The binder covers a patch of its target where several loops meet the ends of helices and strands, a surface that mixes basic side chains with exposed aromatic rings and a few acidic groups. The target was a phosphohistidine phosphatase from Gammaproteobacteria, a member of a family of enzymes that remove phosphate from histidine side chains. Its sequence, as modelled, was: MKLFLLRHAKSAWRSFENDHDRALSERGLRDAKTLAEHISNSQISFSKILCSTAKRTKETLKIIKENSSYAFKDINYTENLYHASESIMRDIIEETQTDSLLIVSHNPSISGMISYLSGSQVYNFPTCVFACFSLDKKNIDKDVKTEYIIRPKEGKIISLI
The binder was a minibinder of 80 residues whose contacts came from two helices, here called helix 1 and helix 2. The starting sequence was: QPLSKQERNYLANSEADQQIRQLERQVKAYQQIAKANPGDPRIRQIARAAIMSLRKRMQRLYKRLDDDDDEDFDQLLKQQ

Computed backbone of the complex, before any changes:
Amino acid sequence: MKLFLLRHAKSAWRSFENDHDRALSERGLRDAKTLAEHISNSQISFSKILCSTAKRTKETLKIIKENSSYAFKDINYTENLYHASESIMRDIIEETQTDSLLIVSHNPSISGMISYLSGSQVYNFPTCVFACFSLDKKNIDKDVKTEYIIRPKEGKIISLI
Amino acid sequence: QPLSKQERNYLANSEADQQIRQLERQVKAYQQIAKANPGDPRIRQIARAAIMSLRKRMQRLYKRLDDDDDEDFDQLLKQQ
Repeated sequence: MKLFLLRHAKSAWRSFENDHDRALSERGLRDAKTLAEHISNSQISFSKILCSTAKRTKETLKIIKENSSYAFKDINYTENLYHASESIMRDIIEETQTDSLLIVSHNPSISGMISYLSGSQVYNFPTCVFACFSLDKKNIDKDVKTEYIIRPKEGKIISLI
Repeated sequence: QPLSKQERNYLANSEADQQIRQLERQVKAYQQIAKANPGDPRIRQIARAAIMSLRKRMQRLYKRLDDDDDEDFDQLLKQQ
């Protein structure tokens, strides 16, 4: 199984009353587009996508969809990923039966999962970080391989590990 | 051993996340109080003011969680 973990792109504070509905910033839009072009050029596809209901996660995913040569087949938006704990995220990963899974969510738990699965001493990954792991669906605690951890910055893809 | 800046930021973000969950529960409680008293404009006004104050506190915590410290992260990568 391929597991992809994506933290949403940089957000703006244009509405201060509701975190859930904060939009991406101008930097966030540019970063998400840079990542989307990388995903499309690398011919990366997802069998299932689980995305937080927050506007910033939805907008990040929308940009990836709009810039992809590939139609995504299965997208579920769930409140369970809106500021989900690592424990909830682990349960979702273990319960999802698919060949490739993308999770679009938030810090701190998305960074905690990346750190846990990679064995990295980095505990706080930036916005729009995109991590890929190969793992066993039956036991995600065993035989995890870090394929890559990347982030867009200033129009470029930066490898983090 | 003293904690690195990365470790301090992660712990502070974890604490902020816990505080946000507590504040969300309080917002829900005030929303329910206002819903249960539709004919009482004083109760609705008190609830609205409390919710606004709670959301302002939550906004500061969410802004902390959304901060992206590229300089510290890039410096960590150079130590490799």

On the target, Arg7, Lys10, Arg27, Arg151 and Lys153 supply positive charge, Trp13, Phe16, Tyr82 and Phe125 supply aromatic surface, and Asp19 and Glu86 supply negative charge. Structures and outcomes alike were computed, not measured: each effect was called from a structure prediction model's own rating of the interface, with no laboratory test behind it. The starting design had no trustworthy placement on the target, so its contacts could not be described.

The first step combined three mutations, Glu24 to Ile in helix 1 and Gln59 to Phe and Asp66 to Tyr in helix 2. What the old residues touched was unknown. Assessed together, they gave a binder predicted to underperform the running best, which stayed as it was. The new pose was no more reliable, so the contacts offered no explanation.

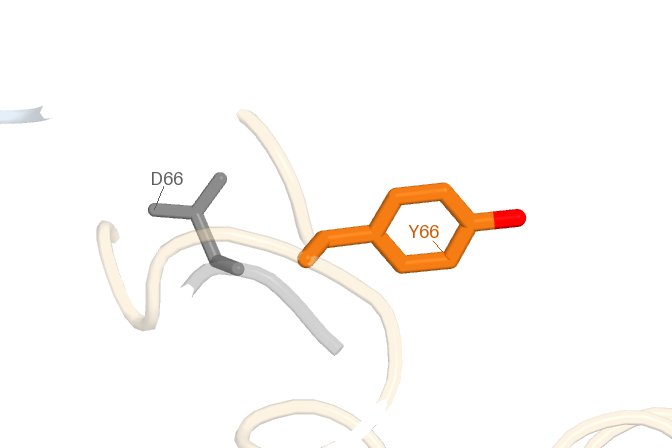
Close-up of Asp66 to Tyr, with the old binder laid onto the new pose, the old side chain gray and the new one orange; no target residue, which would be blue, is close enough to be drawn. These views use one predicted model apiece and draw its polar contacts as dashes; only those that persist from model to model count as bonds in the text.

The next step took Arg21 to Gly in helix 1, with Asp68 to Glu and Asp70 to Leu in helix 2, again from a design without dependable contacts. The consequence of the three mutations was predicted to be weakened binding, and they were dropped. With no reliable pose on either side, the cause remained open.

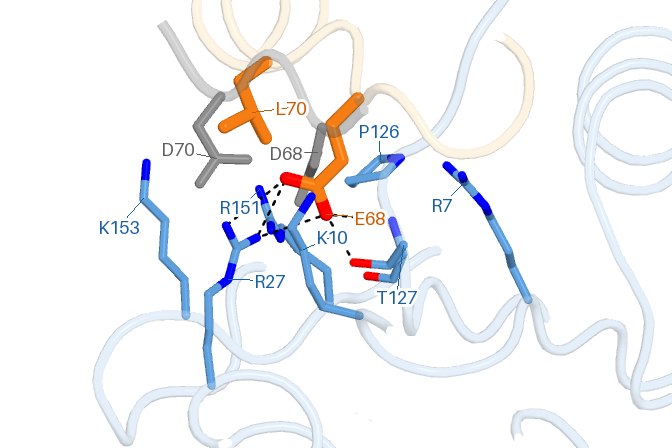
Close-up of Asp70 to Leu and Asp68 to Glu, with target residues including Arg27, Arg151 and Lys153.

Asp17 to Ser in helix 1 and Lys63 to Arg in helix 2 followed, the old contacts still being unknown. Bearing both substitutions, the binder was predicted to bind the target more strongly, and it became the running best. A confident pose now placed Ser17 against the target's Pro108 and Arg63 against its Trp13. Arginine's flat, charged group often sits well on an aromatic ring, which may have helped, though the two mutations were not separated.

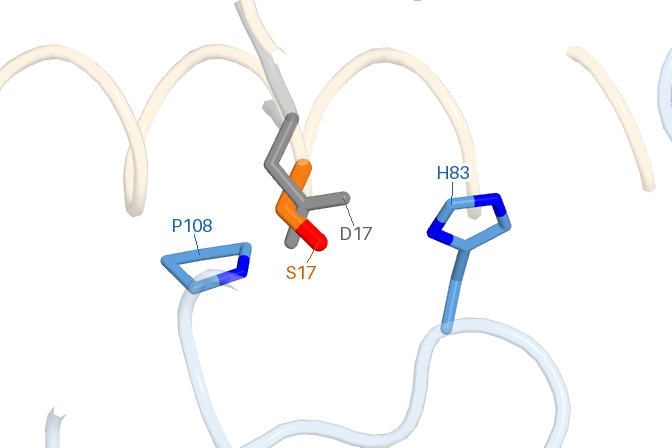
Close-up of Asp17 to Ser, with target residues His83 and Pro108.

Leu65 to Met was then tried alone in helix 2, where the leucine made only slight contact with Arg7 and Pro108 of the target. Assessed on its own, this mutation gave a binder predicted to perform like the running best, and Leu65 was kept. Met65 made equally light contact with Asn107 and Pro108. Both side chains are nonpolar and similar in size, which probably explains the small effect.

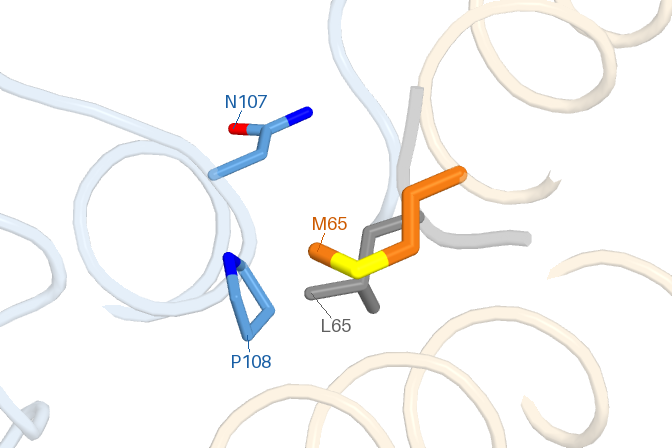
Close-up of Leu65 to Met, with target residues Asn107 and Pro108.

In helix 1, Tyr10 to Val and Arg21 to Glu were made together. Tyr10 had hydrogen-bonded to the target's Glu86 and packed on Pro108, Gly112 and Tyr123; Arg21 had hydrogen-bonded to the backbone of His83 and packed on Ser85. The consequence was predicted to be weakened binding, and neither mutation was carried forward. The model no longer placed the binder confidently. Valine cannot replace tyrosine's hydrogen bond, a likely part of the loss, but the pair was never split.

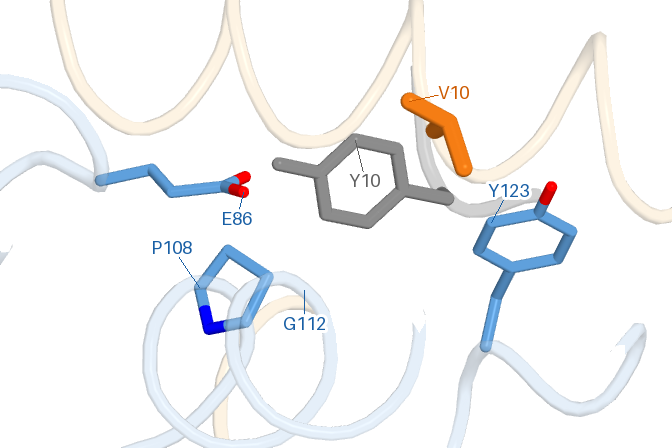
Close-up of Tyr10 to Val, with the variant laid onto the earlier design's pose and target residues Glu86, Pro108, Gly112 and Tyr123.

Asp70 to Glu tested a single position in helix 2, where the aspartate formed salt bridges with the target's Arg27 and Arg151. Bearing the Asp70 to Glu substitution, the binder was predicted to bind the target more strongly, and Glu70 was carried forward. It kept both salt bridges and added one with Lys153. The longer acidic side chain probably reached more of this positive cluster.

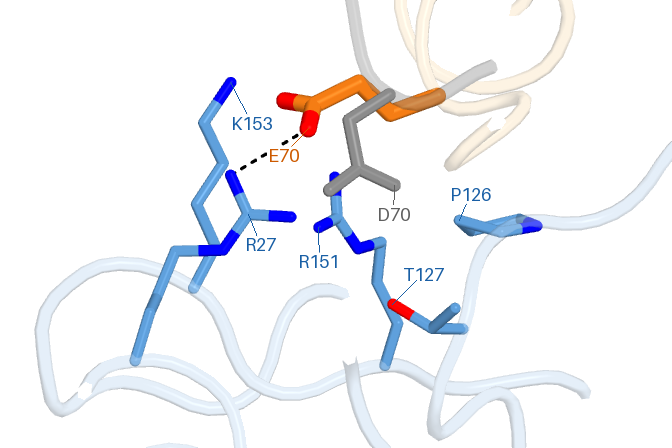
Close-up of Asp70 to Glu, with target residues including Arg27, Arg151 and Lys153.

Three helix 2 mutations came next: Arg55 to Gln, Tyr62 to Ala and Leu65 to Met. Arg55 had no steady contact, Tyr62 packed on the target's Trp13, Asp19 and His83, and Leu65 made slight contact with Arg7, His83 and Pro108. Assessed together, they gave a binder predicted to outperform the running best, and all three were kept. Gln55 now packed on Asn18, Ala62 stayed against Trp13 and Asp19, and Met65 still made only light contact. In helix 1, Ser17 gained a hydrogen bond to His83, and Ile20 packed on Tyr82 and His83. The smaller Ala62 may have let the helices settle closer, but the set does not show which mutation mattered.

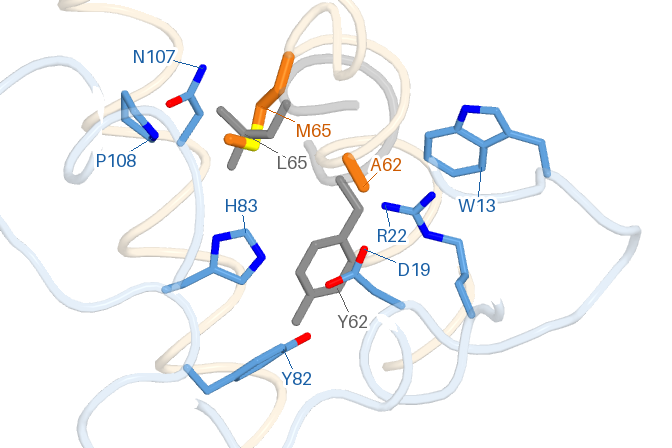
Close-up of Tyr62 to Ala and Leu65 to Met, with target residues including Trp13, Asp19, His83 and Pro108.

The following step joined Gln6 to Asn in helix 1 with Gln55 to Arg and Ala62 to Pro in helix 2. Gln6 had hydrogen-bonded to the backbone of the target's Tyr123, Gln55 had packed on Asn18, and Ala62 on Trp13 and Asp19. The consequence was predicted to be greatly weakened binding, and all three were rejected. No reliable pose survived. Proline tends to disrupt helices, so Pro62 is a reasonable suspect, though not an isolated one.

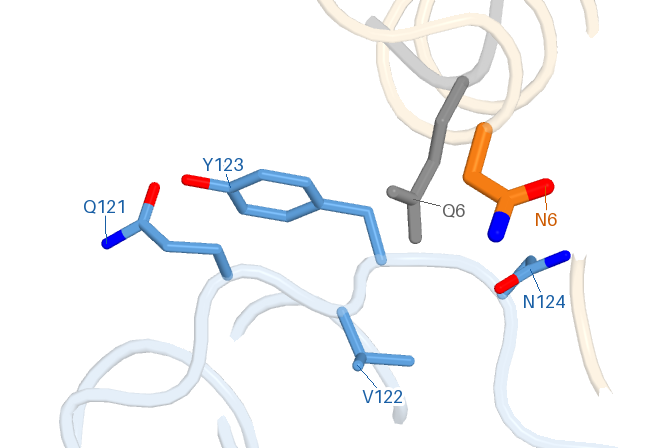
Close-up of Gln6 to Asn, with the variant laid onto the earlier design's pose and target residues Gln121, Val122, Tyr123 and Asn124.

Four mutations were then made at once: Ser14 to Ile and Lys28 to Leu in helix 1, and Met58 to Gln and Asp66 to Glu in helix 2. Ser14 had grazed the target's Pro108, Lys28 had formed a salt bridge with Glu79, Met58 had packed on Asp19, and Asp66 had no steady contact. Bearing these substitutions, the binder was predicted to bind the target more strongly, and all four were carried forward. Ile14 packed on Pro108, Leu28 only brushed Asn18, and Gln58 added a hydrogen bond to the backbone of Asp19. Glu66 formed salt bridges with Lys10 and Arg22, hydrogen-bonded to Ser11 and packed on Trp13 and Thr127. An acid between two basic residues is a plausible contributor, but the gain belongs to the set.

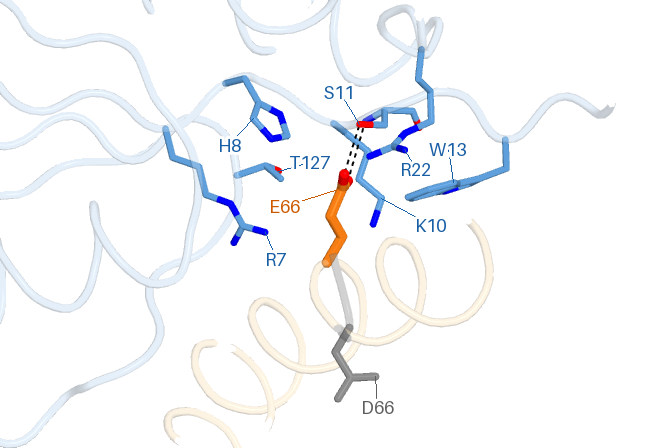
Close-up of Asp66 to Glu, with target residues including Lys10, Ser11, Trp13 and Arg22.

Met52 to Glu, in helix 2, replaced a side chain that packed on the target's Phe16. Assessed alone, this mutation gave a binder predicted to outperform the running best, and Glu52 was kept. Yet Glu52 only skimmed Phe16, and the salt bridge from Glu66 to Arg22 disappeared. The contacts therefore do not explain the gain.

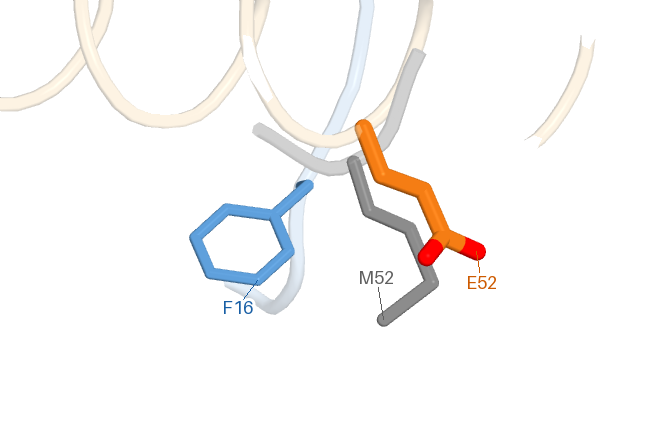
Close-up of Met52 to Glu, with target residue Phe16.

The next set was Arg21 to Leu and Glu24 to Gln in helix 1, with Glu52 to Trp and Asp69 to Glu in helix 2. Arg21 had hydrogen-bonded to the backbone of the target's Tyr82 and packed on His83; Glu24 had hydrogen-bonded to the backbone of Asp19; Glu52 had touched Phe16 lightly; and Asp69 had formed a salt bridge with Arg7, hydrogen-bonded to Asn107 and packed on Asn124. The consequence was predicted to be greatly weakened binding, and the set was discarded. Leu21 and Gln24 packed on Tyr82, Trp52 packed on Phe16, and Glu69 kept its partners. Hydrogen bonds to Asp19, Asn18 and Asn124 were lost, which may account for some of the drop, but no single mutation can be blamed.

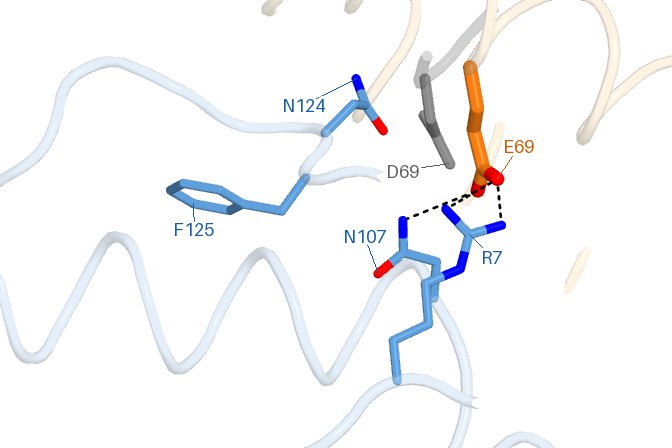
Close-up of Asp69 to Glu, with target residues Arg7, Asn107, Asn124 and Phe125.

Arg21 to Leu returned with Asn9 to Leu, also in helix 1, and Gln59 to Gly in helix 2. Arg21 had the contacts just described, Asn9 grazed the target's Asn124, and Gln59 packed on Trp13 and hydrogen-bonded to the backbone of Arg14. Bearing the three substitutions, the binder was predicted to bind the target more strongly, and it became the running best. Leu9 packed on Asn124, Leu21 packed on Tyr82 and His83, and Gly59 barely met Trp13 and Arg22. Elsewhere, Asp74 gained a salt bridge with Arg151. Fuller nonpolar packing by helix 1 may have outweighed the lost hydrogen bonds, though the mutations were not separated.

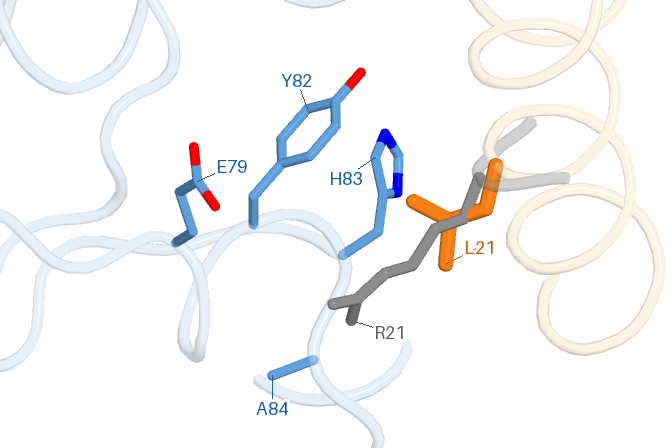
Close-up of Arg21 to Leu, with target residues Glu79, Tyr82, His83 and Ala84.

Gln31 to Ile changed a helix 1 residue that only grazed the target's Asn18. Assessed alone, it gave a binder predicted to perform like the running best, and Gln31 was retained. Ile31 had no steady contact, so this position probably lies at the margin of the interface.

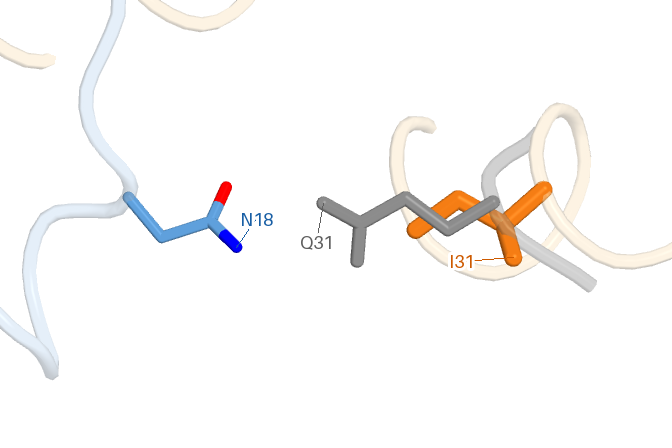
Close-up of Gln31 to Ile, with target residue Asn18.

Asp69 to Glu, Glu70 to Phe and Leu76 to Phe were combined in helix 2. Asp69 had its salt bridge with the target's Arg7 and its hydrogen bond to Asn107, Glu70 its salt bridges with Arg27 and Arg151, and Leu76 its packing on Val122. The consequence was predicted to be weakened binding, and the running best was unchanged. Glu69 and Phe76 had no steady contact, while Phe70 packed on Pro126. Phenylalanine cannot pair with the arginines, a probable part of the loss, although the three changes were not isolated.

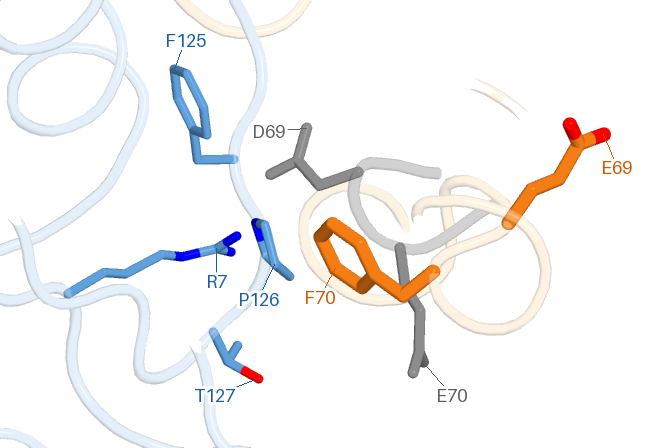
Close-up of Asp69 to Glu and Glu70 to Phe, with the old binder laid onto the new pose and target residues Arg7, Phe125, Pro126 and Thr127.

Ile14 to Val, in helix 1, altered a residue packed on the target's Pro108. Bearing the Ile14 to Val substitution, the binder was predicted to bind the target with unchanged strength, and Ile14 stayed. Val14 still packed on Pro108, as expected of a slightly smaller nonpolar side chain.

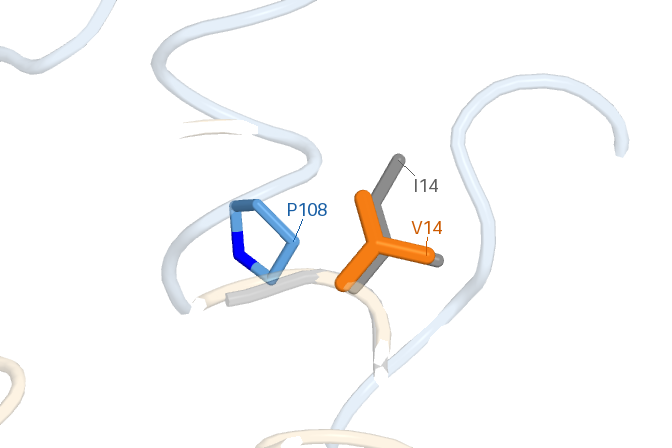
Close-up of Ile14 to Val, with target residue Pro108.

Asn13 to Leu and Gln31 to Leu were paired in helix 1, where Asn13 packed on the target's Pro108 and Gln31 grazed Asn18. Assessed together, they gave a binder predicted to underperform the running best by a wide margin, and both were refused. The confident pose was lost, so no new contacts explain the result. Since Gln31 to Ile had been neutral, Asn13 to Leu is the likelier culprit, but this remains an inference.

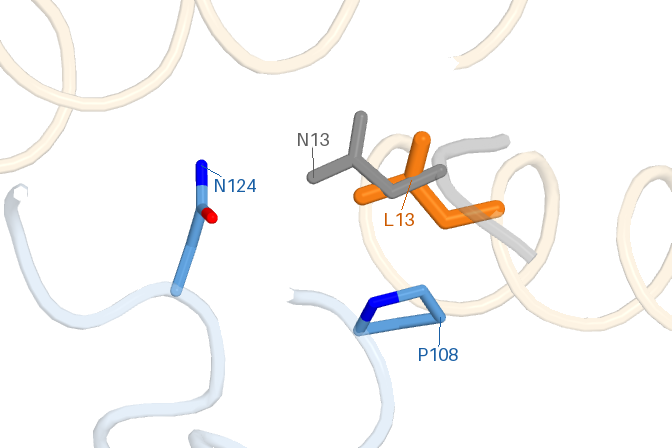
Close-up of Asn13 to Leu, with target residues Pro108 and Asn124.

Leu77 to Gln affected the far end of helix 2, where the leucine lightly touched the target's Ile158 and Leu160. The consequence was predicted to be preserved binding, and Leu77 was kept. Gln77 touched the same two residues and Ser159 just as lightly, so the side chain probably contributed little either way.

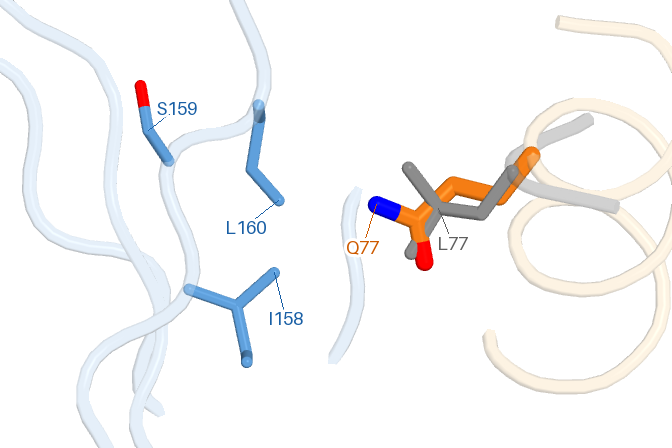
Close-up of Leu77 to Gln, with target residues Ile158, Ser159 and Leu160.

The overall best was therefore the design carrying Leu9, Leu21 and Gly59 on top of the earlier accepted mutations. It was predicted to bind far better than the starting design, with a confident interface. Its sequence was: QPLSKQERLYLANIEASQQILQLERQVLAYQQIAKANPGDPRIRQIARAAIESLQKRQGRLARRMEDDDEEDFDQLLKQQ

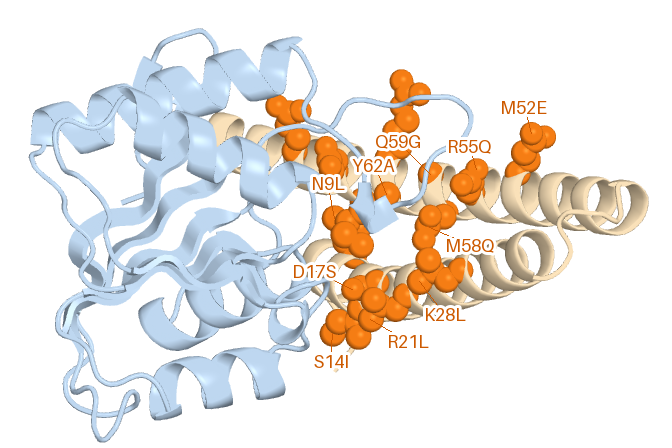
The whole final complex, with the target pale blue, the binder pale orange and the side chains that differ from the start shown as orange spheres.

Taken together, the predictions favor a binder that sets acids from helix 2 against the target's basic cluster. The clearest case is position 70, where Glu beat Asp in a direct comparison; sets placing Leu or Phe there fell. Asp69 faced Arg7 and Asn107, and both sets that lengthened it to Glu did worse, though never in isolation. Glu66, near Lys10 and Ser11, and Asp74, near Arg151 and Lys153, fit the same pattern with less direct evidence.

Helix 1 appears to need a mixture. Tyr10 suits the pocket of contacts around Glu86, Pro108 and Tyr123, and a nonpolar residue at 14 suits Pro108, with Ile and Val equivalent. Leu at 9 and 21 came with a gain, but Leu21 also appeared in a failing set, so its value depends on its company or is small. Asn13 and Gln6 are best left polar, with the caution that each was changed only alongside others. Near Trp13, Arg63 and a small Ala62 are favored, while proline at 62 is a risk. Glu52 was better than Met despite weaker contact with Phe16, a reminder that more packing does not always predict a better design. Positions 31 and 77 tolerated the single changes tried, as did 65 between Leu and Met, and offer little leverage. What to avoid, above all, is removing charge opposite Arg27 and Arg151, or changing several contacting residues at once and then crediting one of them.